# Light- and Heavy-Chain Contacts on a Peptidoglycan Binding-Like Domain

The target is the peptidoglycan binding-like domain-containing protein from Xanthomonadaceae.

Target sequence: MEPSSKAKPVTEGRSADALKLLIMRVQAALYSKGYDPGAIDGTLSPQTQSALRMFQLAHGIRATGTMTTPTLDALGVRL

Starting design, an antibody Fv with a heavy chain (HC, the VH) and a light chain (LC, the VL): VH: EVQLVESGGGLVQPGGSLKLSCAASGFTFSSYTIHWVRQASGKGLEWVGRISPQAFGAATAYAASMRGRLTISRDDSKNTAFLQMNSLKSDDTAMYYCVIEFQNTLDQWGQGTLVTVSS VL: DIVMTQSPLSLSVTPGEPASISCRSSQSLLTFDGYNQLEWYLQKPGQSPQPLIYLASNRASGVPDRFSGSGSGTDFTLKIIRVEAEDAGTYYCMQGDDVPLTFGQGTRLEIK

The predicted pose of the binder on its target:
């Protein structure tokens, strides 16, 4: 059961294009590791968040579905 | 309903060992990450470690202060998680909780089992 | 380890009045996709902890709307707009960004 409301991500001061590209790199890395994030479109869709959680569970990382530092490290995605 | 019941606590001498159990019911135990968190009397909460679902390799993580002395395991056929503690010290005296991670929180906590390390 | 520091460590509040608890982390909890990995828990006297807030501002299931969380990066606040007697207990912030997961030292809330 999903919460009735969810905090919007804090994006102030960040380039929208740079964030979109980073998300696409995360999505591509998930595919290369055998996970299905859905479209590689730079959107943190529910399917991308689910793929992140599955990856996190398999790597002993807290399964937040978000792009935490240890998650990016394990995916090999550099800023 | 969802229940977690810890057991296996008690009095042990320094250098001794204990194995704590966390018996679960009311949900699909095999699908969830289980955490252990402890609390010394009158003190705050301290995360001990966790174990992911077996389907994801039962990956574990531990607090640095506990590394090498603890093993977290699970037996999904018995709906039970375990915390094996070795080389116990007096500062390991605490209430030990097992906790289900659900919906981005440490959601359901057991009532705890008390471990006392005293000579 | 990420150090979590709460203030105040204790407060006493008259029923119906607001309460505010601060939590500071030794490094940013804001993920690269913009989520603050900060949670709040309440431990009522004689009970196990229960979740209140996740991702800095989302209320956990069943938590009354008088509880709200805010903040970003390293500075976070839990507010109760009208404190009730059942809100007594110790409040903990916790960071969920990196291993080991770490808690603040706790804030004891007493109801006058």
């Amino acid at each position: 059961m999903e919460p009735s409301s969810k905090a919007k991500p804090v994006t102030e001061g960040r380039s929208a294009d740079a964030l979109k590209l980073l998300i696409m790199r995360v999505q591509a890395a998930l595919y290369s590791k055998g996970y299905d994030p859905g479209a590689i479109d730079g959107t943190l869709s529910p399917q991308t968040q689910s793929a992140l959680r599955m990856f996190q569970l398999a790597h002993g990382i807290r399964a937040t579905g978000t792009m935490t530092t240890p998650t990016l490290d394990a995916l090999g995605v550099r800023l | 309903e969802v229940q977690l019941v810890e057991s296996g606590g008690g009095l042990v001498q320094p250098g001794g060992s204990l194995k704590l159990s966390c018996a679960a019911s009311g949900f699909t135990f095999s699908s969830y990450t289980i955490h252990w968190v402890r609390q010394a009397s009158g003190k705050g909460l301290e995360w001990v470690g966790r174990i992911s679902p077996q389907a994801f390799g039962a990956a574990t993580a531990y607090a640095a202060s506990m590394r090498g002395r603890l093993t977290i395991s699970r037996d999904d056929s018995k709906n039970t998680a375990f915390l094996q503690m070795n080389s116990l010290k007096s500062d390991d005296t605490a209430m030990y909780y097992c906790v289900i991670e659900f919906q981005n929180t440490l959601d359901q906590w057991g009532q705890g089992t008390l471990v006392t390390v005293s000579s | 380890d990420i150090v979590m520091t709460q203030s105040p460590l204790s407060l006493s509040v008259t029923p119906g009045e607001p309460a505010s608890i601060s939590c500071r982390s030794s490094q940013s909890l804001l993920t690269f996709d913009g989520y603050n990995q900060l949670e709040w828990y309440l431990q009522k006297p004689g009970q196990s902890p229960q979740p209140l807030i996740y991702l800095a501002s989302n209320r956990a299931s069943g938590v009354p709307d008088r509880f709200s969380g805010s903040g970003s990066g390293t500075d976070f606040t839990l507010k109760i707009i009208r404190v009730e007697a059942e809100d007594a207990g110790t409040y903990y912030c916790m960071q969920g960004d990196d291993v080991p997961l770490t808690f603040g030292q706790g804030t004891r809330l007493e109801i006058k």

Every structure and binding outcome below was computed, not measured, so experiments might tell a different story. Residues are numbered sequentially along each chain.

## CDR-H3 beside R62

The first candidate carried the mutation L106→W in the HC and was compared with its parent, the starting design. It was worth a look, because it was predicted not to move binding to the target. HC L106 sits in CDR-H3, where it only grazed target R62. The larger, aromatic tryptophan did no more than that. Added size probably counted for little because the new side chain found no fuller contact. The starting design remained the parent.

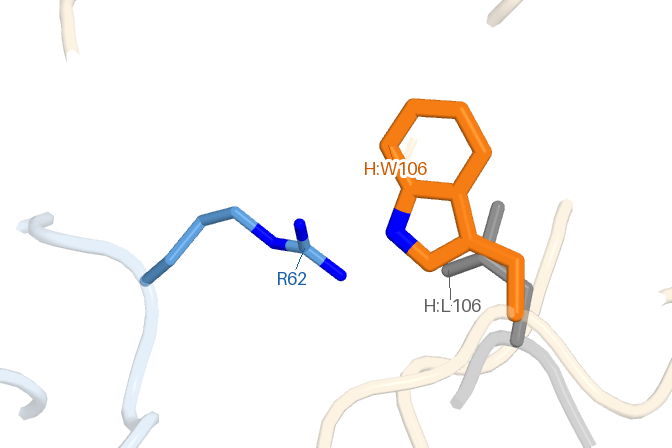
HC L106→W near target R62, with the old side chain in gray, the new one in orange and the target's residues in blue. These views use one predicted model apiece and draw its polar contacts as dashes; the text follows the consensus of the predictions, so the two can differ.

## CDR-L3 along T68, T69 and P70

The next candidate carried D97→Y in the LC. In summary, it was a predicted improvement, and a plain one. In the parent, LC D97 made only slight contact with target T68, T69 and P70. Y97 lay against all three, and its side chain hydrogen-bonded to both the side chain and the backbone of T69. Tyrosine is larger than aspartate and pairs an aromatic ring with a polar hydroxyl, which probably suited this stretch of threonines and proline. Elsewhere, HC R50 gained a hydrogen bond to the backbone of I61, HC E101 came into contact with R62, and LC T31 with T66, while LC Q37 lost its contact with T68. D97→Y was carried forward into the new parent.

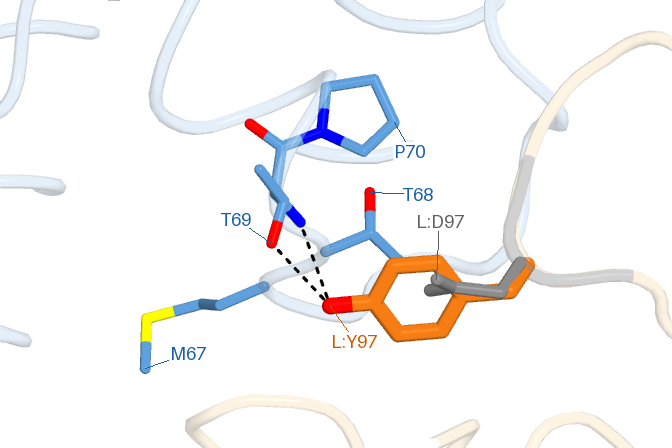
LC D97→Y near target M67, T68, T69 and P70.

The same position was then changed again, with Y97→S in the LC. The outcome was a predicted loss of binding to the target, plain in size. The parent's Y97 touched T68, T69 and P70 and hydrogen-bonded to T69. The model could not place S97 with confidence, so none of those contacts could be counted on. Serine keeps a hydroxyl but is much smaller and has no ring, which may be why it was a poor substitute. Y97 stayed in the parent.

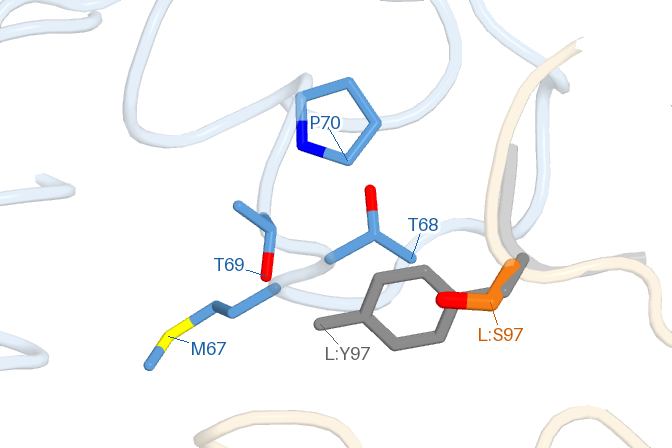
LC Y97→S near target M67, T68, T69 and P70.

## CDR-H3 and the charge on R62

Given E101→Y in the HC, the candidate was expected to fall far short of the parent in binding the target. HC E101, in CDR-H3, lay against target R62 and formed a salt bridge with it. Tyrosine carries no negative charge to pair with the arginine, and its side chain could not be placed reliably in the model. Losing that charge pairing is the likeliest reason for the large predicted drop. E101 was retained.

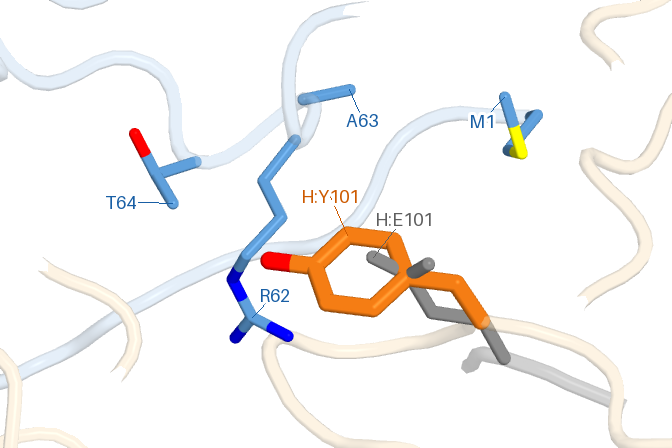
HC E101→Y near target R62, A63 and T64.

## CDR-L1 from V10 to the M67 region

With G34→L in the LC, the candidate was predicted to bind the target just as the parent did. In the parent, G34 in CDR-L1 shared a backbone-to-backbone hydrogen bond with target V10. L34 held no steady contact. Around it, LC L30 lost its contact with R14, and the backbones of LC T31 and F32 lost their hydrogen bonds to R14. Since the prediction held level despite these losses, those contacts may contribute little. The mutation was not carried forward.

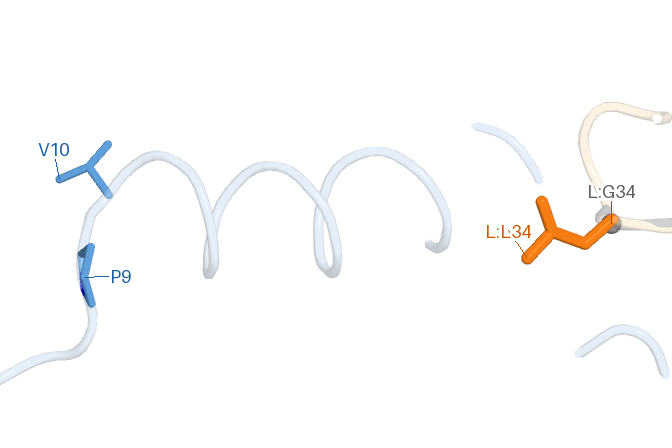
LC G34→L near target P9 and V10.

A smaller, polar replacement was tried at the same place, G34→S in the LC. It was worth a look, because it too was predicted to leave binding to the target unmoved. The bond to V10 disappeared, S34 made no lasting contact, and the same three interactions with R14 were lost. Two side chains as different as leucine and serine thus gave the same picture, suggesting that position 34 is tolerant. The parent kept its glycine.

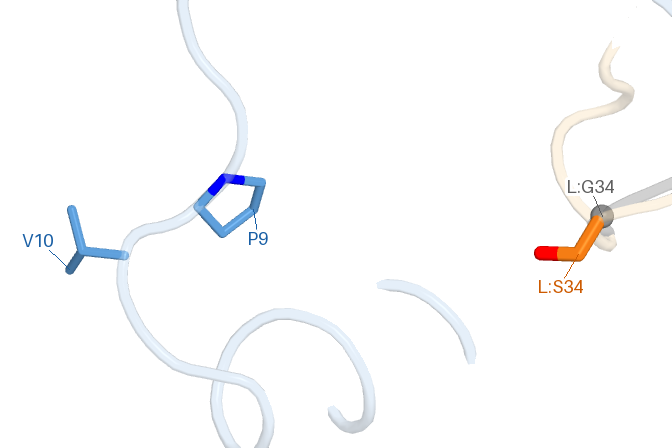
LC G34→S near target P9 and V10.

Next came F32→L in the LC. In summary, it was a predicted setback, and a large one. F32 was among the parent's most connected residues: it lay against target L22, M67, T68, T69, L72 and L79, and its backbone hydrogen-bonded to R14 and to the backbone of M67. L32 had no reliable position in the model. Leucine is also hydrophobic, so greasiness alone was apparently not enough; the larger aromatic ring may fill this mostly hydrophobic site better. F32 remained.

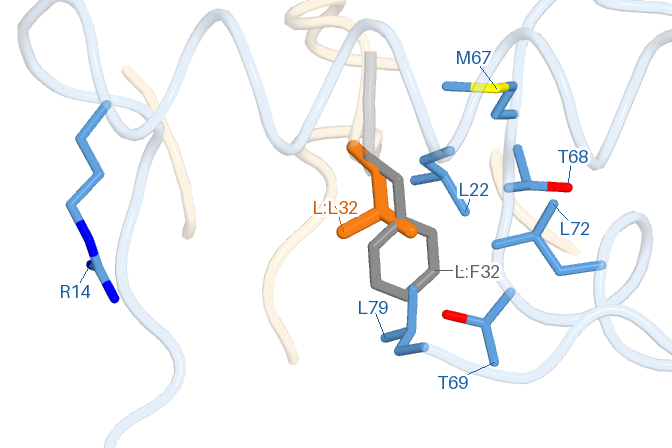
LC F32→L near target R14, L22, M67, T68, T69, L72 and L79.

The outcome of Y35→L in the LC was a predicted loss of binding to the target, plain in size. Y35 had rested against target P9 and T66, whereas L35 made only faint contact with T66. LC L30 also lost its contact with R14, and LC T31 lost both its backbone hydrogen bond to R14 and its contact with M67. The smaller leucine, lacking an aromatic ring, probably covered P9 and T66 less well. The parent was unchanged.

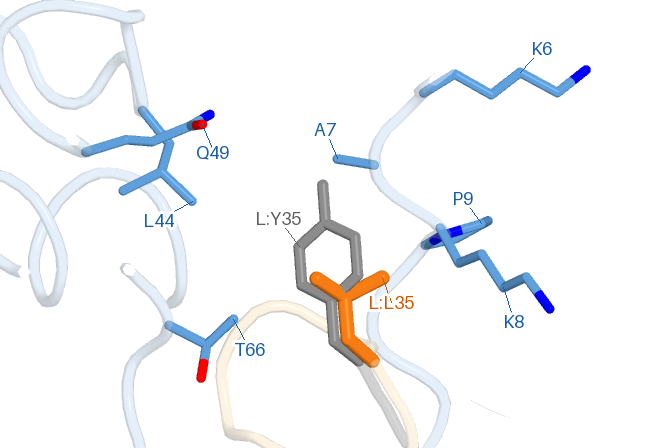
LC Y35→L near target P9 and T66.

Given Q37→Y in the LC, the candidate was expected to fall short of the parent in binding the target. Q37 lay against target T64 and hydrogen-bonded to the side chain of T66. Y37 still touched T64 but bonded to its backbone instead. LC V99 gained contact with R62, while HC S52 lost its hydrogen bond to the backbone of L57, HC E101 its contact with R62, and LC L30 its contact with R14. The bulkier tyrosine may have disturbed these neighbors, though the contacts alone do not settle it. Q37 was kept.

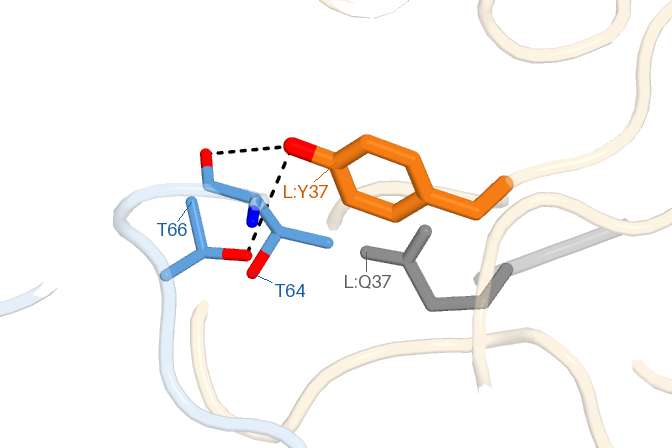
LC Q37→Y near target T64 and T66.

## CDR-L3 at position 100

The following candidate carried P100→Q in the LC, and it was predicted to bind the target far more tightly than the parent. Yet neither P100 nor Q100 made steady contact with the target. The modelled changes lay nearby: HC R50 exchanged its hydrogen bond to the backbone of I61 for contact with R62, and LC V99 came to rest on P70 as LC D98 left it. These modest shifts do not clearly explain so large a predicted gain, and the cause remains open. P100→Q joined D97→Y in the new parent.

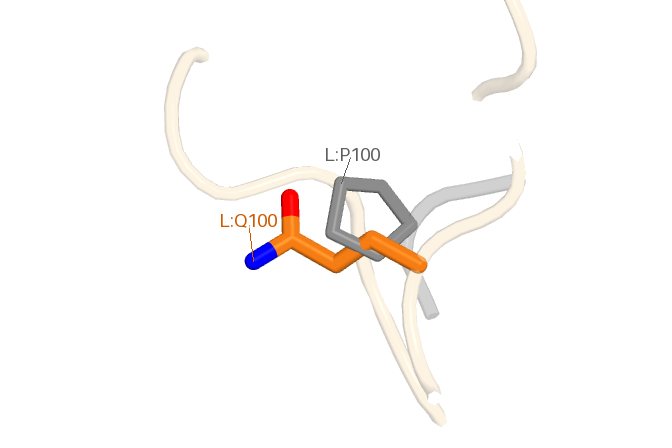
LC P100→Q, with no target residue close enough to be drawn.

## CDR-L1 and CDR-H3 side chains

Position 32 came up again with F32→G in the LC. This candidate was worth a look, because it was predicted to impair binding to the target severely. G32 preserved the backbone-to-backbone hydrogen bond with target M67, but the contacts with L22, M67, T68, T69, L72 and L79 vanished, as did the backbone bond to R14. LC T31 gained contact with T68. Glycine has no side chain to occupy the hydrophobic site, which probably outweighed the surviving backbone bond. F32 stayed.

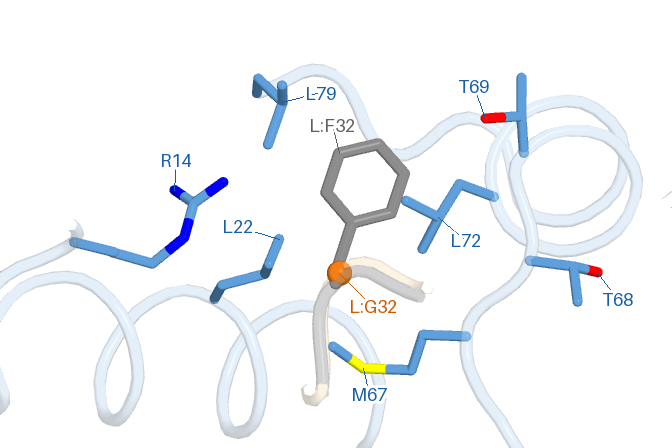
LC F32→G near target R14, L22, M67, T68, T69, L72 and L79.

In CDR-H3, the mutation was T105→W in the HC. In summary, it was predicted to be a neutral change. T105 had touched target R62 only lightly, and W105 did the same. A large aromatic side chain apparently offers little when it gains no new contact. The parent kept T105.

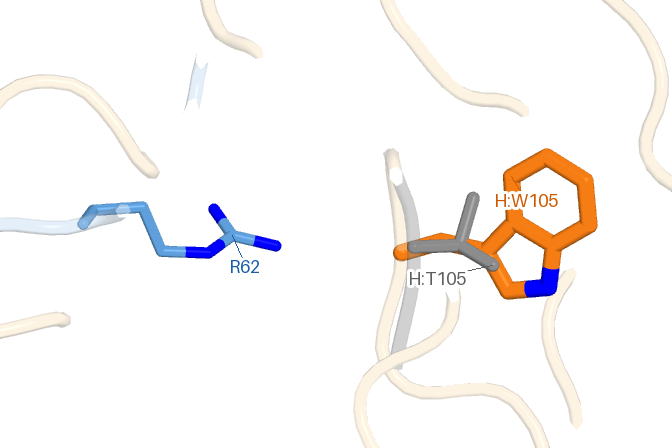
HC T105→W near target R62.

The outcome of Q37→M in the LC was no real change in predicted binding to the target. M37 kept the contact with target T64 but lost the hydrogen bond to T66, since methionine's side chain is far less polar than glutamine's. The level prediction suggests that this bond contributes little, or that something else made up for it. The mutation was not adopted.

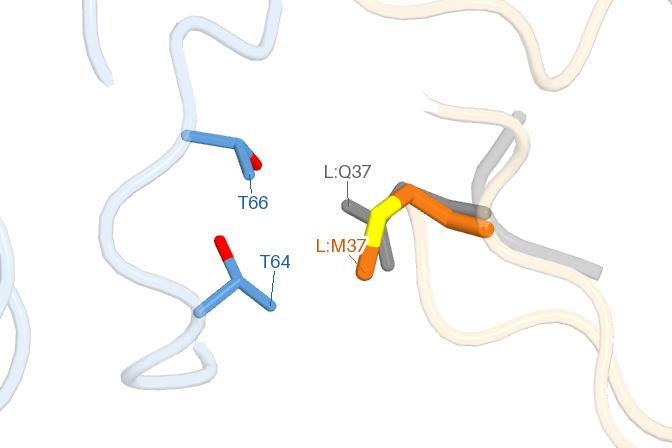
LC Q37→M near target T64 and T66.

## CDR-H2 and CDR-L1 around G60 to R62

Given R50→E in the HC, the candidate was expected to fall far short of the parent in binding the target. R50, in CDR-H2, hydrogen-bonded through its side chain to the backbone of target G60 and lay against R62. E50 only brushed G60 and I61. Although glutamate could in principle pair with a nearby arginine, no such salt bridge appeared. The shorter side chain of opposite charge probably could not replace what R50 did here. R50 was retained.

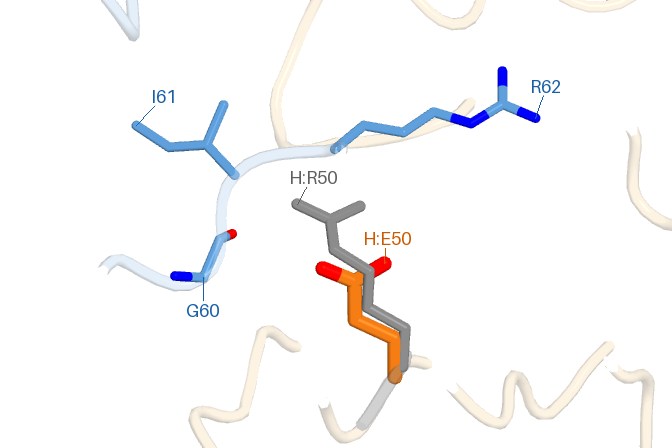
HC R50→E near target G60, I61 and R62.

With E39→Q in the LC, the candidate was predicted to bind the target more loosely than the parent, by a plain margin. E39, in CDR-L1, formed a salt bridge with target R62; the similarly sized but uncharged Q39 hardly touched it. HC N104 gained hydrogen bonds to R62 through both its backbone and its side chain, and LC Y35 gained contact with A7, while HC E101 lost its contact with R62. The new bonds apparently did not make up for the lost charge pairing. E39 stayed.

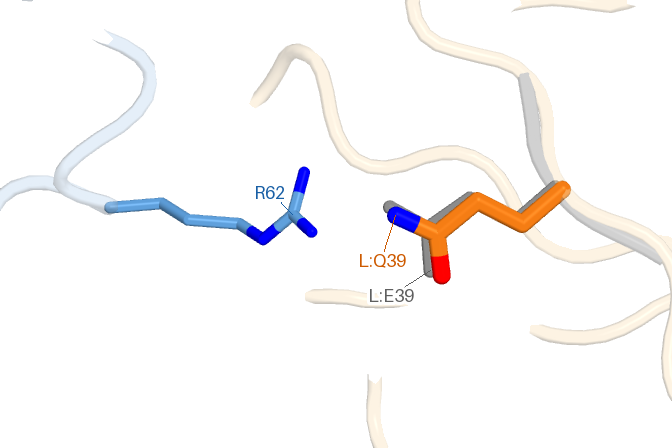
LC E39→Q near target R62.

## CDR-L3 at position 97

The last candidate carried Y97→L in the LC. It was worth a look, because it was predicted to impair binding to the target severely. L97 kept contact with target T68 but lost T69 and P70, along with both hydrogen bonds to T69. LC F32 also lost its backbone bond to M67 and its contact there, and LC T31 moved from T66 to T68. LC Q37 gained contact with T68, and the backbone of HC N104 a hydrogen bond to R62. Leucine has neither the ring nor the hydroxyl of tyrosine, which probably accounts for part of the drop. Y97 was kept.

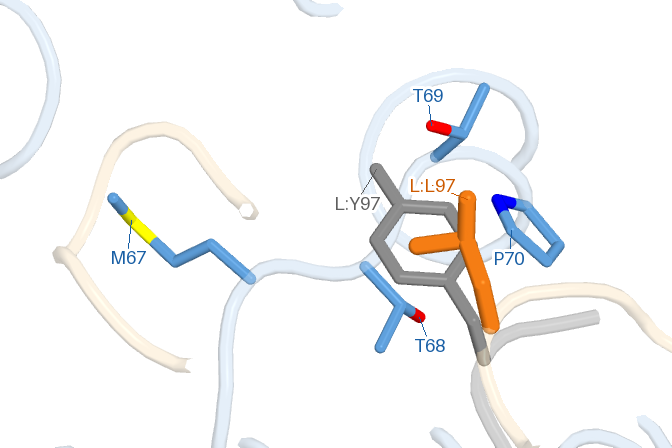
LC Y97→L near target M67, T68, T69 and P70.

The best design was therefore the parent carrying D97→Y and P100→Q in the LC, with a large predicted gain over the starting design.

Final design: VH: EVQLVESGGGLVQPGGSLKLSCAASGFTFSSYTIHWVRQASGKGLEWVGRISPQAFGAATAYAASMRGRLTISRDDSKNTAFLQMNSLKSDDTAMYYCVIEFQNTLDQWGQGTLVTVSS VL: DIVMTQSPLSLSVTPGEPASISCRSSQSLLTFDGYNQLEWYLQKPGQSPQPLIYLASNRASGVPDRFSGSGSGTDFTLKIIRVEAEDAGTYYCMQGYDVQLTFGQGTRLEIK

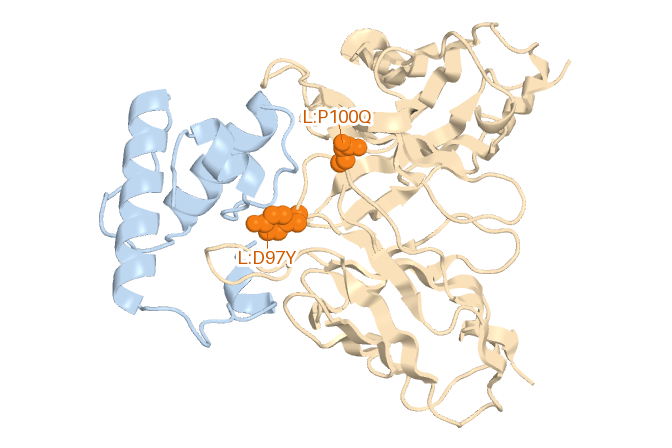
The whole final complex, with the target in pale blue, the binder in pale orange and the side chains that differ from the start, LC Y97 and Q100, as orange spheres.

## What this target wants from a binder

The predictions favor an aromatic side chain at three LC positions. At 97, tyrosine outranked aspartate, serine and leucine beside T68, T69 and P70. At 32, phenylalanine outranked leucine and glycine in the site lined by L22, L72 and L79. At 35, tyrosine outranked leucine, the only alternative tried, against P9 and T66.

Around target R62, they favor negative charge at HC E101 and LC E39, each of which was predicted to do worse without it. HC R50 is best left as arginine, at least in preference to glutamate, for its contacts with G60 and R62.

Other positions appear more forgiving. LC 34 accepted leucine and serine, and LC 37 accepted methionine but not tyrosine. Tryptophan at HC 105 or 106 brought no predicted benefit, so bulk that finds no new contact is worth avoiding. LC P100→Q is favored too, but without a clear contact to explain it, it is better treated as an observation about this design than as a general rule.